# Reshaping a minibinder against Gll0865

The starting design is a 93-residue minibinder that rests its first and fourth helices against the strands and neighbouring loops of Gll0865, a protein from Gloeobacterales.

Target: MRKVMVTLGALAALTVGAHPAFAETPTLSAILLGGNEVSSTGQANAGDQDGIGFIHVRIDPAKGQACYSLRVDNLGKPTVFHIHNAKAGVNGSVVVDLVPPDSADPGSINKCVPADPAVAEQILNQPLEFYVNFHTEEFPDGALRGQLFYRRF

Starting binder: DAREMQESLLRIILKYLKKRALEDAKGTGLERIGAELAALAEKFRRGDPTREEIDALVARYRRFLAKLPNTPKMKMRKAIIEAGLDMFDFFEF

Folding the sequences together gives this model.
Amino acid sequence: MRKVMVTLGALAALTVGAHPAFAETPTLSAILLGGNEVSSTGQANAGDQDGIGFIHVRIDPAKGQACYSLRVDNLGKPTVFHIHNAKAGVNGSVVVDLVPPDSADPGSINKCVPADPAVAEQILNQPLEFYVNFHTEEFPDGALRGQLFYRRF
Amino acid sequence: DAREMQESLLRIILKYLKKRALEDAKGTGLERIGAELAALAEKFRRGDPTREEIDALVARYRRFLAKLPNTPKMKMRKAIIEAGLDMFDFFEF
């Protein structure tokens, strides 16, 4: 036992105070840009050239949950918002349904949504295989796109 | 690779910061400060800024944000700009 254990009956309190569970939950990020969009016919640079978005995502496979903080600017009316499974430049399937903000010039939303635990684990293991996609009325095939990455490069 | 992604993201954030410095200063009496920040953001977007240079830009930008009006729309824009500024903490220079 460590010398901290000598403080005895506070062992559980010390382990709680020393338990970094929330500090160990990684934050994933993406920067959402129109230049990252790929059209339904495969054309690159297909999105909103003036729009920008920033997202942070915390993923919890045990709860089957993804919680996110989205900030967007210079966009038209939001419609659809998802996480997809594919590398940059390739379109992939929807794997998490997100809720868009009411507006995007500017707009923001903080929310938790269900995420399949197996998908949540895959995202945490290989975030660059997944992208966030944001649609507007003006860009129904996708306005902004960005790959997920850990806060540190 | 991750370094190329970081450099691309850095330049895009700096482009956004330039736009916001110019546009959000209009009509506030802060136009000179906004123009100075926009020029600095553009200089860094075209070059290879150091950690120290980015930290100085961030500090100046935050002082600028504190002086801007705090309307509901501007509060939301300040939060978006702060999200962009926070990204620099995770980049390697």

The binder's L9, I12, I13, I80, A83 and M87 cover a hydrophobic patch formed by the target's I31, L33 and F54. On one side, the binder's Y16, R20 and R77 converge on the target's D73. On the other, M5, Q6 and F91 meet the target's F153.

All structures and outcomes here are model predictions, with no experimental testing behind them. Each candidate makes substitutions in the parent, the best design so far, and is compared with it.

## 1. K73Y/F90E

Q: Is predicted binding preserved, improved or reduced following K73Y/F90E?

A: Preserved. On helix 4, the binder's Y73 touches the target's P106 as lysine did. E90 keeps phenylalanine's contact with the target's R151 and adds a salt bridge to it, plus hydrogen bonds to the nearby backbone. These additions bring no clear net gain, so the parent stays.

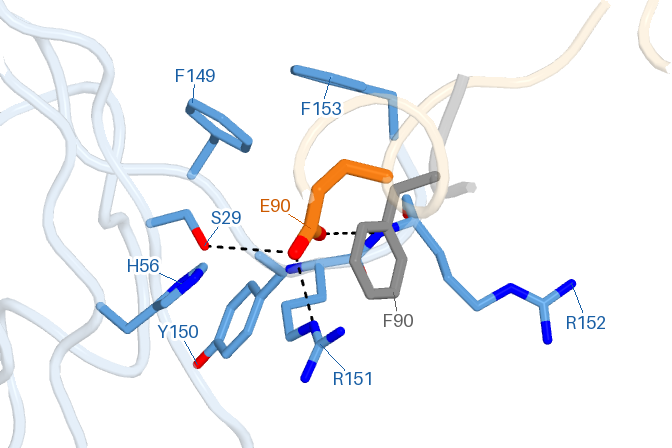
F90E near the target's F149, R151 and R152, with the old side chain gray, the new one orange and target residues blue. Only one of the repeated predictions is pictured each time, with dashes for its possible hydrogen bonds; some don't hold up in repeat predictions, and the text doesn't count them.

## 2. K19R

Q: Would the model have the binder bind better or worse after K19R?

A: Neither, it should be similar. On helix 1, lysine only grazes the target's N74, while arginine packs against it and forms a salt bridge with D50. Water may compete for this pairing, limiting its value. The substitution is not kept.

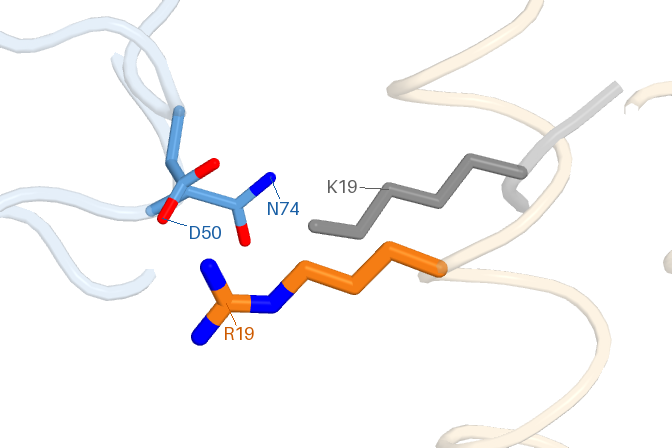
K19R beside the target's D50 and N74.

## 3. Y16R/I80E

Q: Would Y16R/I80E hurt how this binder is expected to stick?

A: Yes, it's predicted to hurt. In the parent, Y16 lies against the target's I52 and hydrogen-bonds to D73, while I80 covers F54, R71, D73 and P106. The candidate cannot be placed reliably, so its contacts are unknown. Putting charges into both packing positions is a plausible cause, and the pair is dropped.

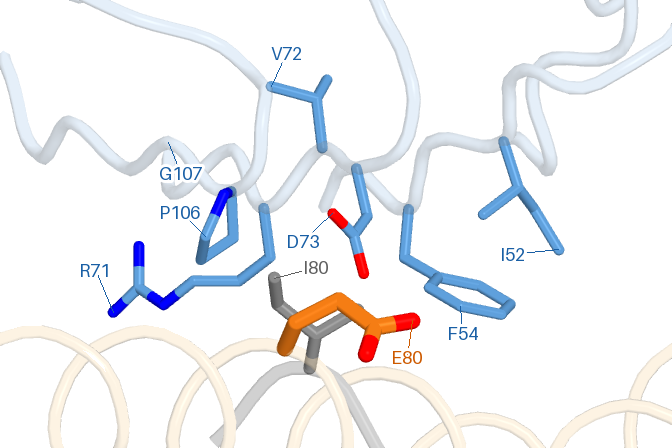
I80E among the target's F54, R71, D73 and P106.

## 4. R20K/I80E

Q: Does R20K/I80E render the binder less effective in the model?

A: Yes, less effective, and its position on the target is again uncertain. Lysine retains the charge with which the binder's R20 pairs with the target's D73. Suspicion therefore falls on I80E, shared with the previous candidate, which could bring an acid close to D73, though it is not tested alone. The parent stands.

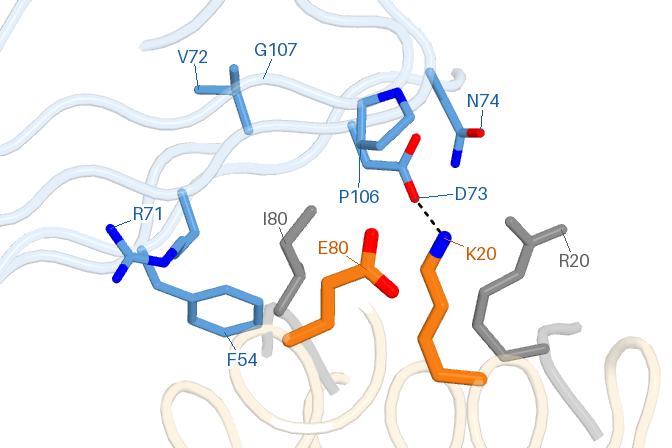
R20K/I80E around the target's R71, D73 and N74.

## 5. A2L/R77K

Q: Is predicted binding lost with A2L/R77K?

A: No, it's preserved. Near the start of helix 1, leucine reaches the target's F153, where alanine had no stable contact. The binder's K77 keeps arginine's salt bridge to the target's D73 but loses the one to D105. Either both changes matter little or they offset each other. Neither is kept.

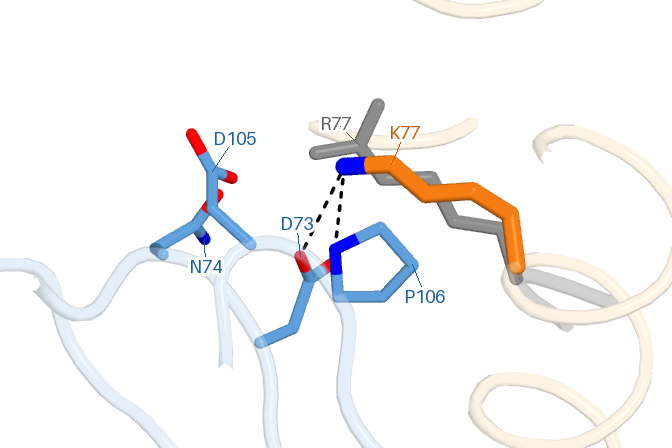
R77K facing the target's D73, D105 and P106.

## 6. D86E/M87F

Q: Does D86E/M87F preserve, improve or reduce computed binding?

A: It improves it greatly. The binder's M87 touched the target's I31 and F54; phenylalanine keeps both and extends to S29, H56 and F149. Elsewhere, the binder's M5 now meets the target's F149, and Y16 meets F54.

Position 86 makes no lasting contact in either form, so the likely explanation is a broad, rigid ring filling the hydrophobic surface better than methionine. The two substitutions are not separated, and both go into the new parent.

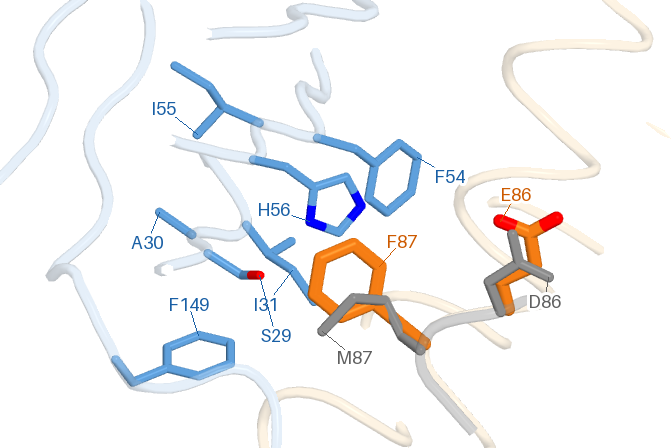
D86E/M87F with the target's S29, I31, F54, H56 and F149.

## 7. R20L/R77M

Q: Would the binder be expected to bind better or worse after R20L/R77M?

A: Much worse, apparently, with no dependable binding arrangement. Both binder arginines formed salt bridges with the target's D73, and R77 also paired with D105. Neutral replacements presumably leave this acidic patch without partners. The parent is unchanged.

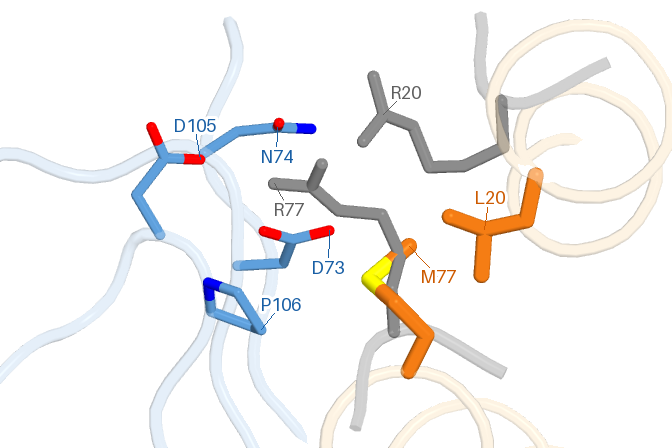
R20L/R77M near the target's D73 and D105.

## 8. I80E/F90M

Q: Would I80E/F90M hurt the binder's modelled hold on the target?

A: Yes, it's predicted to hurt badly. The binder's E80 hydrogen-bonds to the backbone of the target's V72 but gives up F54 and D73, and the binder's R20 loses its salt bridge to D73. That fits the idea of an acid disturbing this area. M90 also loses phenylalanine's packing on the target's H56 and F149, so either substitution could contribute. Both are discarded.

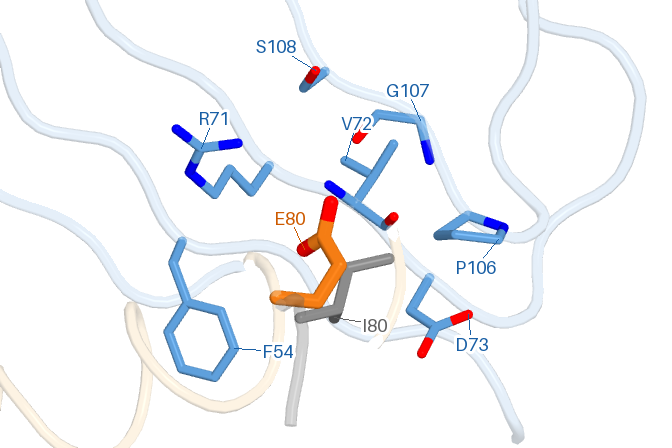
I80E beside the target's F54, R71, V72 and D73.

## 9. K19L/F90Q

Q: Does K19L/F90Q make the binder less effective in the predictions?

A: Yes, far less effective. The binder's L19 only brushes the target's N74, where the parent's lysine packed. Q90 gains a hydrogen bond to the target's S29 but leaves H56 and F149. Since glutamate was tolerated here before F87 arrived, the ring's value may depend on its neighbours, or glutamate's salt bridge may have compensated. The parent stays.

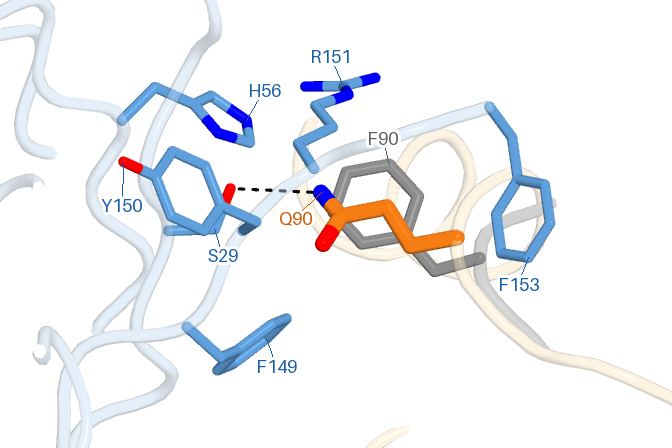
F90Q among the target's S29, H56, F149 and R151.

## 10. Y16L/F87Y

Q: Is modelled binding lost with Y16L/F87Y?

A: Yes, it declines sharply. The binder's L16 still packs on the target's I52 and F54 but lacks the hydroxyl that bonded to D73. Y87 trades the target's S29 and H56 for R151, perhaps shifting to accommodate its own hydroxyl. The binder's I13 also loses the target's I31. Neither substitution is retained.

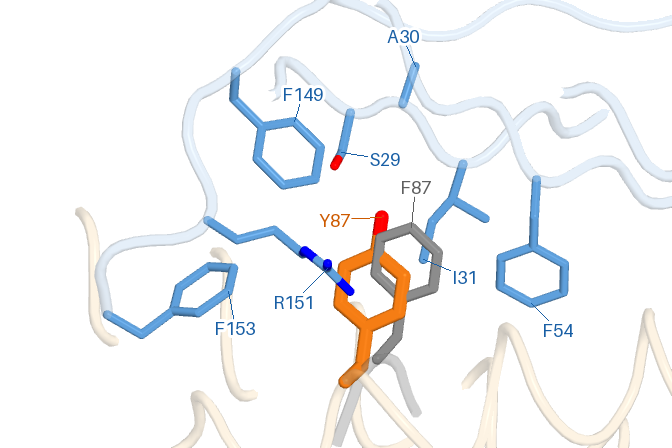
F87Y against the target's I31, F54, F149 and R151.

## 11. Q6D

Q: Is predicted binding preserved, improved or reduced by Q6D?

A: Improved. On helix 1, glutamine rested on the target's F153, whereas aspartate forms a salt bridge with R152. The binder's A2 now touches R152 too, and R77 gains a hydrogen bond to the backbone of the target's D105. This lone substitution earns the credit, probably by supplying a complementary charge to a basic loop. It joins the parent.

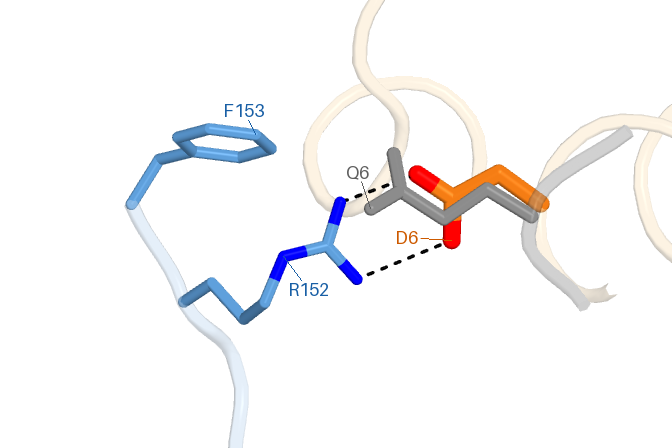
Q6D next to the target's R152 and F153.

## 12. I12T/F91Y

Q: Would computed binding be better or worse after I12T/F91Y?

A: Considerably worse. The binder's T12 still meets the target's L33, though with less hydrophobic surface to offer. In the loop after helix 4, Y91 loses phenylalanine's faint contact with the target's I31 and F153. The whole binder shifts, and its D6 parts from the target's R152, suggesting that small local changes can unsettle the overall fit. The pair is dropped.

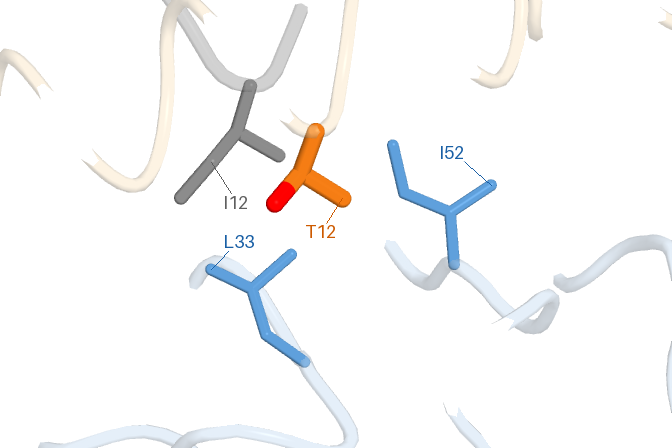
I12T near the target's L33 and I52.

## 13. I13T/F90A

Q: Would I13T/F90A hurt how well the binder is predicted to stick?

A: Yes, substantially. The binder's I13 packed on the target's I31 and F54, but threonine holds neither. A90 exchanges the target's H56 and R151 for R152 and F153, and the binder's Y16 loses F54. Shrinking both side chains probably leaves the hydrophobic surface poorly covered. The parent remains.

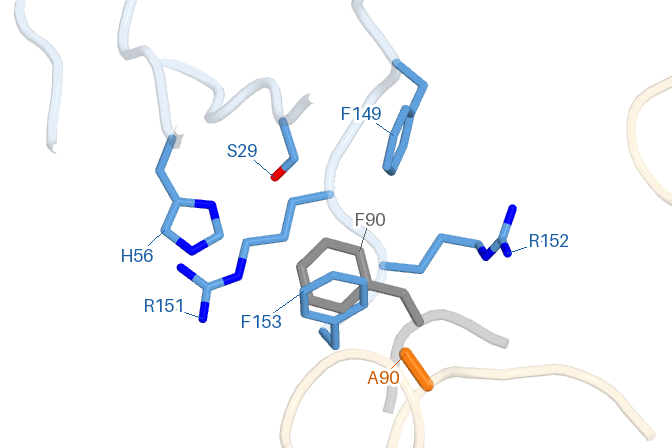
F90A with the target's H56, R151, R152 and F153.

## 14. L9N/I80T

Q: Does L9N/I80T render the modelled binder less effective?

A: No, more effective. The binder's N9 keeps the target's I31 but loses F149. T80 keeps the target's F54 and R71 while releasing V72, D73 and P106. Meanwhile, the binder's K19 gains the target's D50, and A79 gains R71.

A small, uncharged residue at 80 may let the helix settle without the repulsion suspected for glutamate, but the contacts don't clearly explain the gain. Both substitutions carry forward.

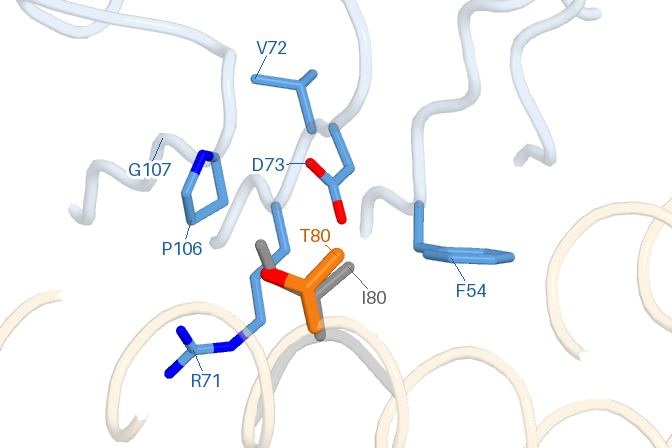
I80T beside the target's F54, R71 and D73.

## 15. A83S

Q: Is predicted binding lost with A83S?

A: No, it's preserved. On helix 4, serine sits against the target's F54 just as alanine did. The added hydroxyl seems tolerated but brings no clear benefit, so alanine stays.

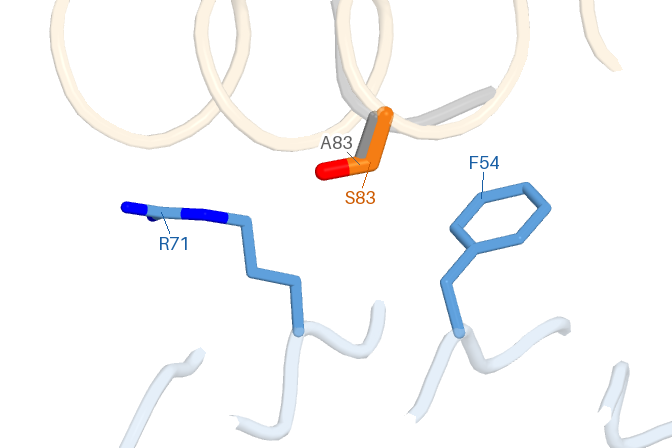
A83S facing the target's F54 and R71.

## What this target wants

The best design is candidate 14, carrying Q6D/L9N/I80T/D86E/M87F. It is predicted to bind far better than the starting design, with a confidently modelled interface.

Final binder: DAREMDESNLRIILKYLKKRALEDAKGTGLERIGAELAALAEKFRRGDPTREEIDALVARYRRFLAKLPNTPKMKMRKATIEAGLEFFDFFEF

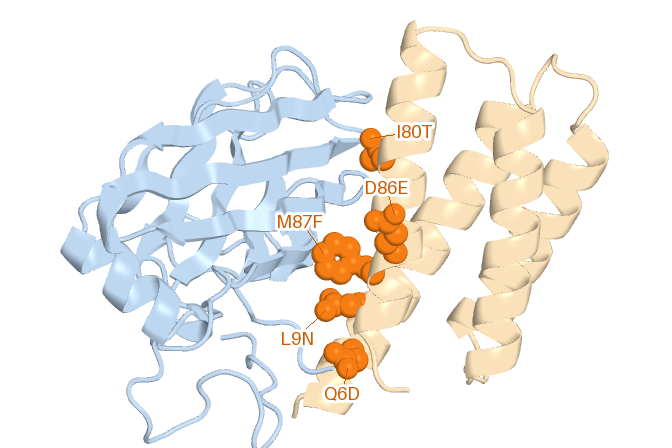
The final complex, with the target pale blue, the binder pale orange and side chains that differ from the start as orange spheres.

The predictions favor hydrophobic coverage of the target's I31, L33, F54 and H56, using phenylalanine at binder positions 87 and 90 and isoleucine at 12 and 13. Alanine or serine suits 83, and asparagine at 9 works alongside threonine at 80.

Around that patch, they favor complementary polar groups: the binder's D6 for the target's R152, and tyrosine at 16 with positive side chains at 20 and 77 for the target's D73.

They argue against glutamate at 80, neutralizing 20 and 77 together, tyrosine at 87, and shrinking 12, 13 or 90, although each warning comes from paired substitutions. An extra salt bridge alone, as with R19, need not improve predicted binding.